# A nanobody interface on the helical face of RuvC

The nanobody covered a largely helical surface of the crossover junction endodeoxyribonuclease RuvC from Anaplasmataceae. Methionine, phenylalanine and isoleucine side chains lay there among lysines and a glutamine, bordered by short loops and by a tyrosine-bearing helix near the C terminus.

Target sequence: MNVIGLDPGLNHTGWGILSIEKDIKLIGNGVIKTNNKETPGQRLNKIHKELINILNSYQINSASMEEVFINKNPRSSISLCYARGVLLLTLNAMNIQVFEYSSNYVKKSITGNGHAKKEQVHFMVEKILNVEFKGTYDISDAIAVALCHAYSKNNF

Starting nanobody sequence: ELQLVESGGGLVQAGGSLTVSCAASGDISGIVASGWSRQAPGKERELVAEIFLKGITKYADTVKGRFTISRDNAKNTLYLQMNSLKPEDTAMYYCAALTLEGDSFYEHWGQGTQVTVSG

Modelled complex:
């Protein structure tokens, strides 16, 4: 069973795919990047098309993302919602159910602390999966929500 | 203060089995991972097995298929079941825990329990 985690962003959308068998294994990851010289519609279309290619390259059973939390910067929140909308549309068009988790729930599932810092979440993701990510949180944030989702699918 | 106490070590014949235990007491609320490491005379400490909050386990290649890590949350006790033991498994076995306390990770170690496999 394969699950995808997504970290939406108009500039950078992180993704990570976990295989859930006897063990949980990272089988694919990356970042969808868009060009800020293009229109918002062109950038969203690129995210759409690249996600389709990713979903066709793996047998994805379900998807996961963090829940939206509107912060004090409305412009960045709007940009995030654009990216999320395209991901939701694309996943639904491919009959992939999307599950959402609060940021605190994701952090708690991985570190035991719902208020853990991103560095601590990043460290635990690398340790759990025995991998090393260089420098950026886009991929590890996507994988963190995928791990959280994987735990919920492995009900006892 | 988190305390880790190993037990169950001893002498066993090659091909035999043994279970070692690690009792955790004190402030256990911050534990994010637990595991077993071993150190043979003149060798570096080797991570043998780990178990994480939600029960994901990992094993060194040298013990995979022979050793099983498990946890009894009601007793706050970590176990290592060792089957098909070989003389090269002879080592001091240490229980370890990784905690997240505030903003920092800390490693905690027990005193060790000796496992000796005679051939």
């Amino acid at each position: 069973m394969n699950v995808i985690g997504l970290d939406p962003g108009l500039n950078h959308t992180g993704w990570g795919i976990l295989s859930i068998e006897k063990d949980i294994k990272l089988i694919g990851n990356g970042v969808i990047k868009t060009n800020n010289k293009e229109t918002p519609g062109q950038r969203l279309n690129k995210i759409h098309k690249e996600l389709i290619n990713i979903l066709n390259s793996y047998q994805i059973n379900s998807a996961s993302m963090e829940e939206v939390f509107i912060n004090k910067n409305p412009r960045s929140s709007i940009s995030l919602c654009y990216a999320r909308g395209v991901l939701l549309l694309t996943l639904n068009a491919m009959n992939i159910q999307v599950f959402e988790y609060s940021s605190n729930y994701v952090k708690k599932s991985i570190t035991g602390n719902g208020h853990a810092k991103k560095e601590q979440v990043h460290f635990m993701v690398e340790k759990i999966l025995n991998v090393e990510f260089k420098g950026t949180y886009d991929i590890s944030d996507a994988i963190a929500v995928a791990l959280c989702h994987a735990y919920s699918k492995n009900n006892f | 203060e988190l305390q880790l106490v190993e037990s169950g070590g001893g002498l066993v014949q090659a091909g035999g089995s043994l279970t070692v235990s690690c009792a955790a007491s004190g402030d256990i609320s911050g534990i994010v991972a637990s595991g077993w490491s071993r150190q043979a005379p003149g060798k570096e400490r080797e991570l043998v097995a780990e178990i994480f909050l939600k029960g994901i386990t990992k094993y060194a290649d040298t013990v995979k298929g022979r050793f099983t890590i498990s946890r009894d949350n009601a007793k706050n006790t970590l176990y290592l079941q060792m089957n098909s033991l070989k003389p090269e498994d002879t080592a001091m076995y240490y229980c370890a825990a990784l905690t997240l306390e505030g903003d920092s990770f800390y490693e905690h170690w027990g005193q060790g329990t000796q496992v000796t496999v005679s051939g």

Every structure was modelled, and every verdict on binding was a prediction drawn from the modelled interface, not a measurement. Residues were numbered sequentially along each chain, without an antibody scheme. Each mutant was made from, and compared with, the best design so far, termed the incumbent.

## The polar margins at CDR3 and CDR2

The L100Q mutant was expected to be a far weaker binder than the starting design. In CDR3, L100 had rested against target Q120, whereas the glutamine version could not be placed on the target with confidence. Although its partner was polar, leucine may have supplied a nonpolar surface that an amide could not replace.

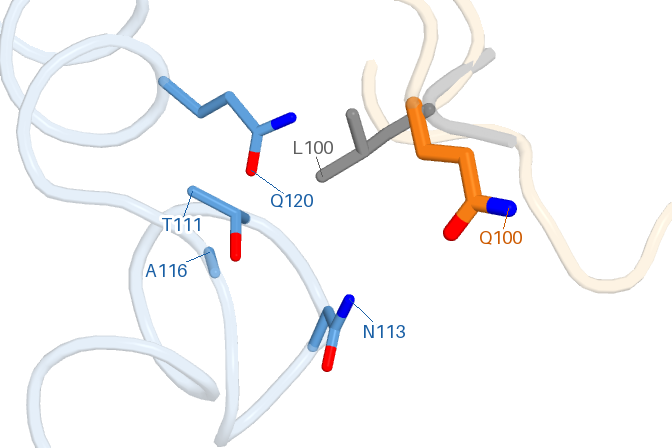
L100Q is laid onto the incumbent's pose, with the old side chain in gray, the new one in orange, and target T111, N113, A116 and Q120 in blue. Each close-up shows one of several predicted models, with close polar atoms joined by dashes; a bond that most other predictions lack is treated as absent in the text.

With E50D, predicted affinity was essentially unchanged, and the edit was not kept. E50 in CDR2 had formed a salt bridge with target K127. Aspartate, one methylene shorter, made no consistent target contact, while binder I56 gained packing on target F156. Either the bridge contributed little or the new contact offset its loss.

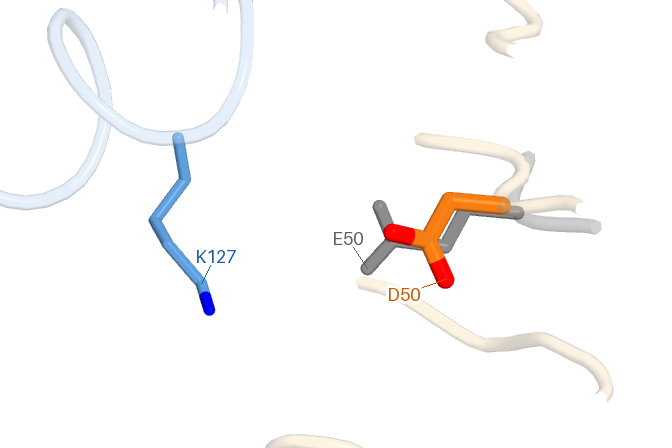
E50D is shown beside target K127.

Predicted affinity fell with G102T. The CDR3 glycine had only grazed target Q120, and the mutant had no reliable pose. So faint a contact did not explain the result, although a branched threonine might have disfavored a loop conformation open to glycine.

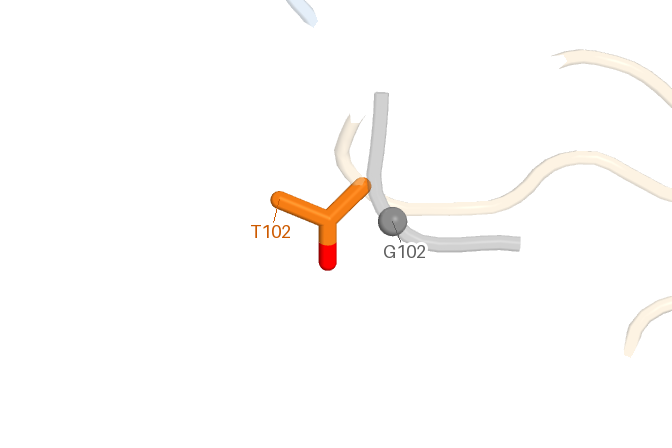
G102T is superimposed on the incumbent's pose, with no target residue near enough to be drawn.

K58R left predicted affinity about level, so lysine stayed. Both side chains at this CDR2 position hydrogen-bonded to the backbone of target K127 and lay against target N130. Arginine also brought its positive charge near that of K127, which may have cancelled any benefit of its larger head group.

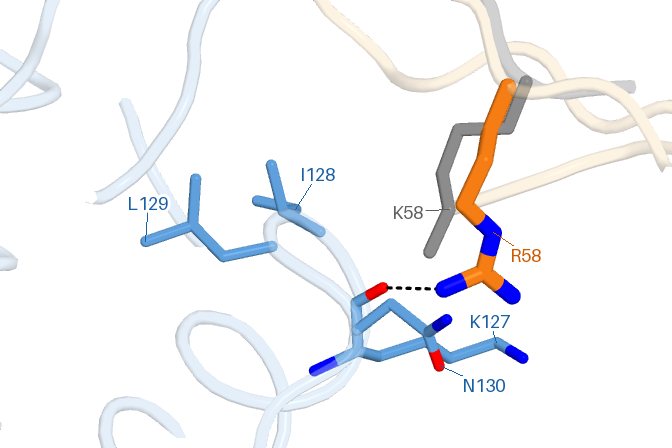
K58R appears with target K127, I128, L129 and N130.

## The central helix around target M124 and K127

L98W caused a steep fall in predicted affinity. L98 in CDR3 had packed against target K127, whose long methylene chain can serve as a hydrophobic surface. With tryptophan the binding geometry became uncertain, suggesting that the indole was too bulky for the space beside the helix.

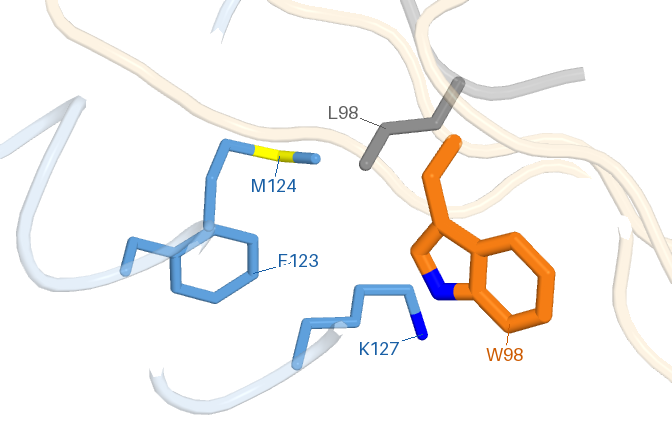
L98W is drawn with target F123, M124 and K127.

The F52T mutant was also expected to be a much weaker binder. The CDR2 phenylalanine had spanned target M124, K127 and I128, and no convincing complex emerged with threonine. A small, partly polar side chain probably could not cover this broad nonpolar patch.

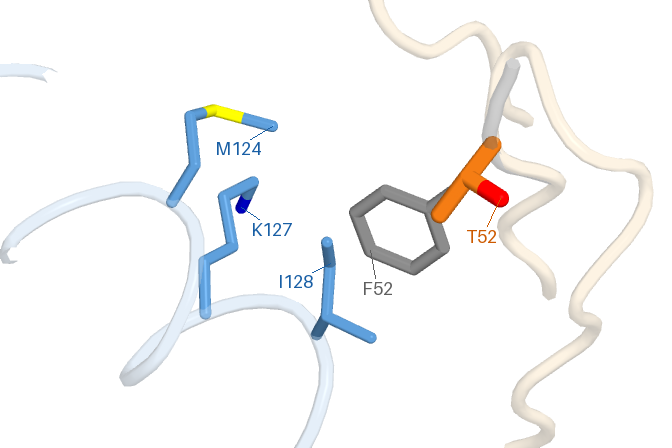
F52T is overlaid on the incumbent's pose beside target M124, K127 and I128.

With V32Y, predicted affinity fell sharply, leaving the starting design as the incumbent. V32 in CDR1 had sat against target T111 and M124, where a loop adjoined the helix. The tyrosine mutant lacked a dependable pose, consistent with a niche too tight for a phenol ring.

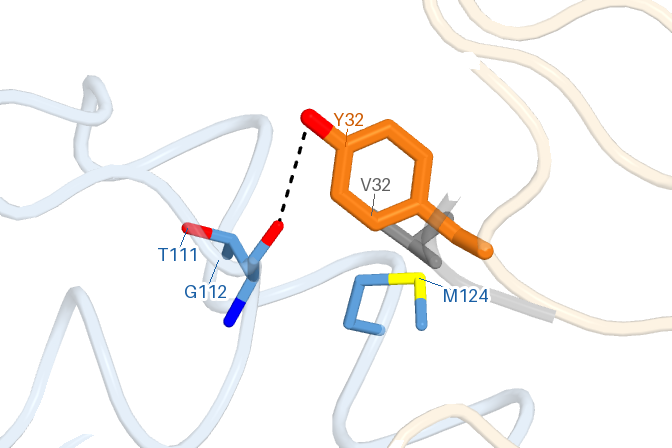
V32Y is shown near target T111, G112 and M124.

With V32P, predicted affinity rose sharply, and this mutant became the incumbent. Proline packed on target T111 and M124, just as valine had. Elsewhere, binder I56 reached target F156, and binder D103 lost its packing on target K117. These modest shifts did not explain so large a gain. Proline may have restrained the CDR1 backbone in a suitable shape while remaining compact enough for the niche.

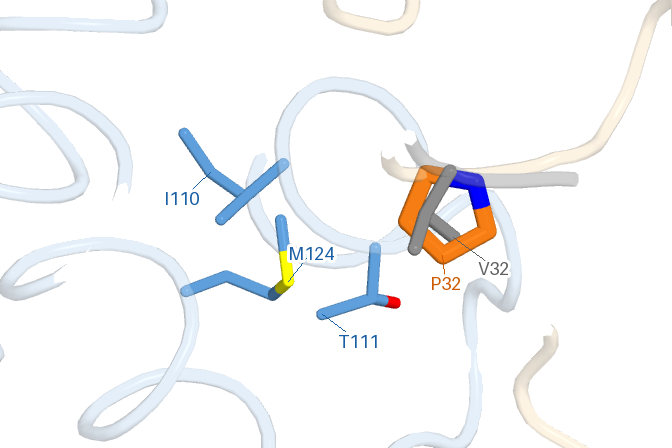
V32P is shown near target I110, T111 and M124.

F52I, made with P32 in place, was expected to give a far weaker binder. Isoleucine retained target K127 and I128 but no longer reached M124. Binder L53 picked up M124 and binder D103 regained packing on target K117, yet P32 lost target T111, and binder K54 lost target S109 and Y151. Together with F52T, this suggested that the site needed the breadth of the aromatic ring as well as its hydrophobicity.

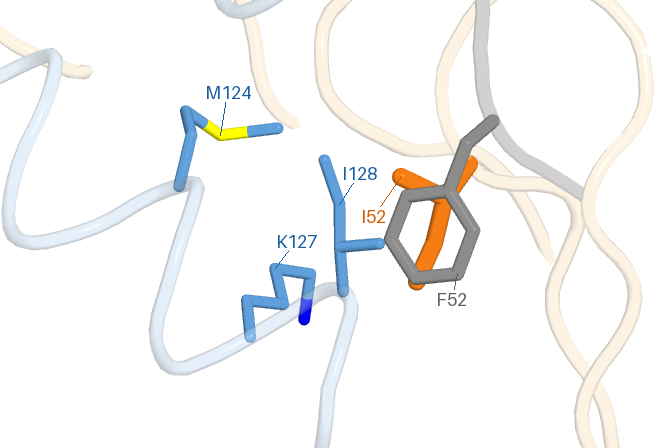
F52I appears against target M124, K127 and I128.

Predicted affinity fell heavily with L98V. In the incumbent, L98 packed on target F123 and K127, which the shorter valine only brushed. The binder also lost the D103 backbone hydrogen bond to target Q120 and the packing of F105 on target M124 and of K54 on target S109. New packing by L100 on target T111 and D103 on target K117 evidently did not compensate. Leucine thus seemed to fit a space too deep for valine and too narrow for tryptophan.

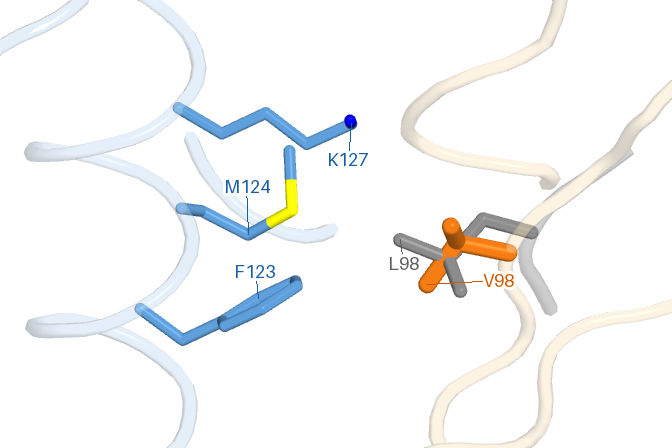
L98V is drawn beside target F123, M124 and K127.

## The flanking sites at target S109, Y151 and Q120

The K54L mutant was expected to be a far stronger binder and became the incumbent, carrying P32 with it. K54 in CDR2 had lain against target S109 and Y151. Leucine kept those partners and added target L147 and C148, plausibly because a branched hydrocarbon could settle into this largely nonpolar recess without burying a charge. Its neighbors adjusted too: binder L53 moved from target T111 to S109, and binder I56 exchanged target I24 and F156 for I128.

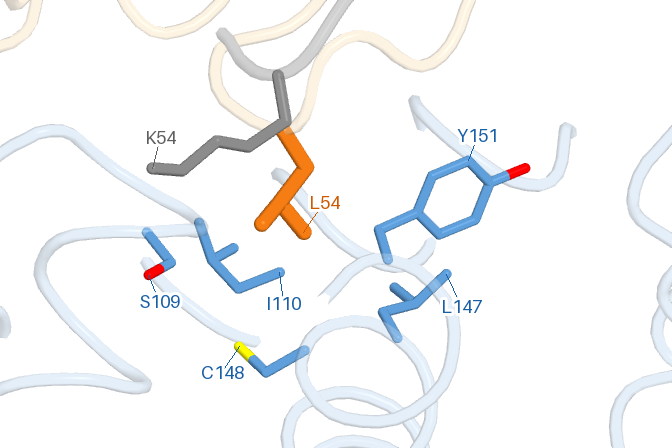
K54L is shown among target S109, I110, L147, C148 and Y151.

L54S brought a large fall in predicted affinity. Serine kept contact with target Y151 but gave up S109, L147 and C148, probably leaving the recess unfilled. The fall came despite new packing of binder I56 on target I24 and a hydrogen bond from the backbone of binder G102 to target Q120.

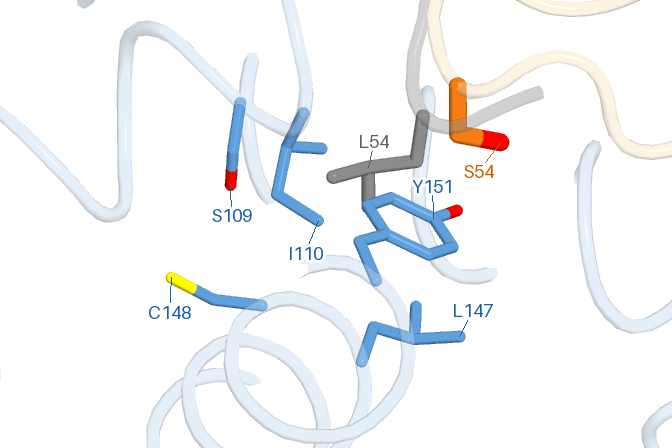
L54S appears with target S109, I110, L147, C148 and Y151.

A much weaker binder was expected from L100D. Where leucine had packed on target Q120, aspartate left the nanobody without a well-defined placement. Stripping water from a carboxylate is costly, and the result agreed with L100Q in suggesting that this position needed a nonpolar side chain.

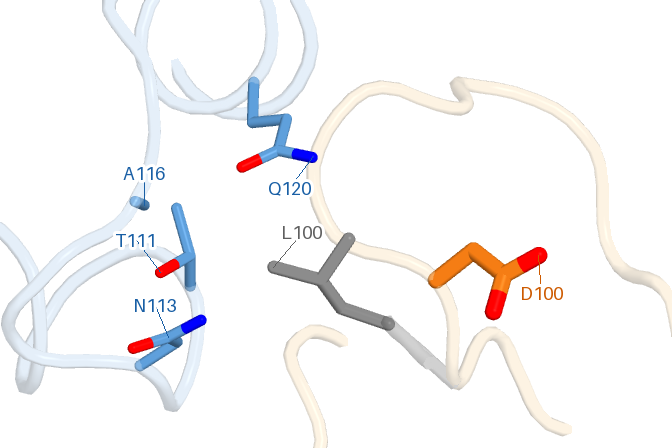
L100D is laid onto the incumbent's pose near target T111, N113, A116 and Q120.

Predicted affinity fell with L53G. The CDR2 leucine had packed on target S109, which glycine scarcely reached. Binder L100 gained contact with target N113, while binder L98 lost target F123. Removing the side chain probably cost buried surface and may also have loosened the loop.

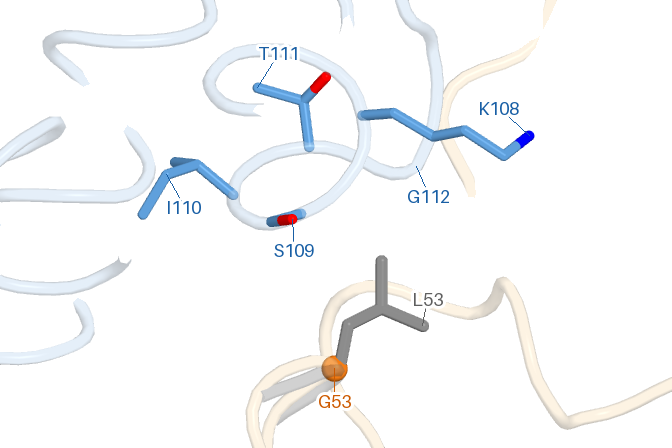
L53G is drawn alongside target K108, S109, I110, T111 and G112.

The L100V mutant was expected to be a far weaker binder. Leucine's packing on target Q120 gave way to glancing contacts with target T111, N113 and Q120. Binder L98 lost target F123, and the backbone of binder D103 lost its hydrogen bond to Q120. Since valine is also nonpolar, the position appeared to require leucine's reach as well.

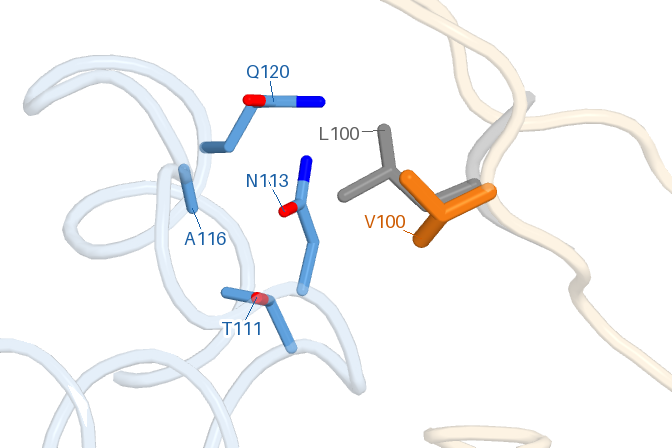
L100V is shown with target T111, N113, A116 and Q120.

With L54H, predicted affinity fell steeply, and leucine was retained. Histidine hydrogen-bonded to both the backbone and side chain of target S109 and still lay against Y151, but it lost target L147 and C148. Binder L53 shifted back from target S109 to T111, and binder I56 from target I128 to I24 and F156. The new hydrogen bonds apparently could not replace the nonpolar packing that lysine and serine had also lacked.

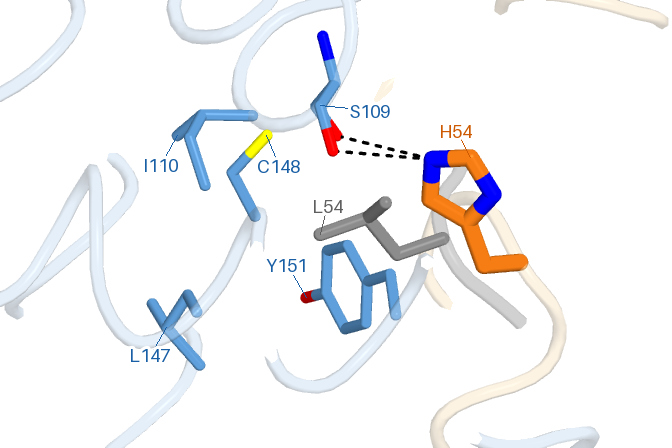
L54H appears among target S109, I110, L147, C148 and Y151.

## The interface as a whole

The best design carried V32P and K54L. Its interface was modelled with confidence, and it was expected to be a far stronger binder than the starting nanobody.

Final nanobody sequence: ELQLVESGGGLVQAGGSLTVSCAASGDISGIPASGWSRQAPGKERELVAEIFLLGITKYADTVKGRFTISRDNAKNTLYLQMNSLKPEDTAMYYCAALTLEGDSFYEHWGQGTQVTVSG

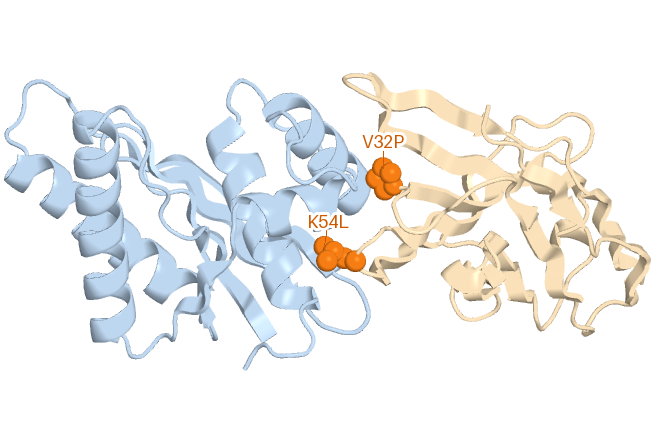
The final complex is shown with the target in pale blue, the binder in pale orange and the side chains that differ from the start as orange spheres.

The predictions favored closely fitted nonpolar side chains in all three CDRs. At the center, these were a compact proline at binder position 32 against target T111 and M124, an aromatic ring at 52 across target M124, K127 and I128, and leucine at 98 against target F123 and K127. On the flanks, leucine was preferred at 54 to reach target L147 and C148, at 100 to cover target Q120 and, less decisively, at 53 beside target S109.

Binder positions 50 and 58 tolerated conservative edits without predicted benefit. Binder I56 and F105 added packing, and D103 and framework K64 formed salt bridges with target K117 and D23, respectively, but none of these was tested by an edit.

The predictions disfavored large aromatics at binder positions 32 and 98, smaller side chains at 52, 53, 98 and 100, polar or charged groups at 54 and 100, and threonine in place of G102.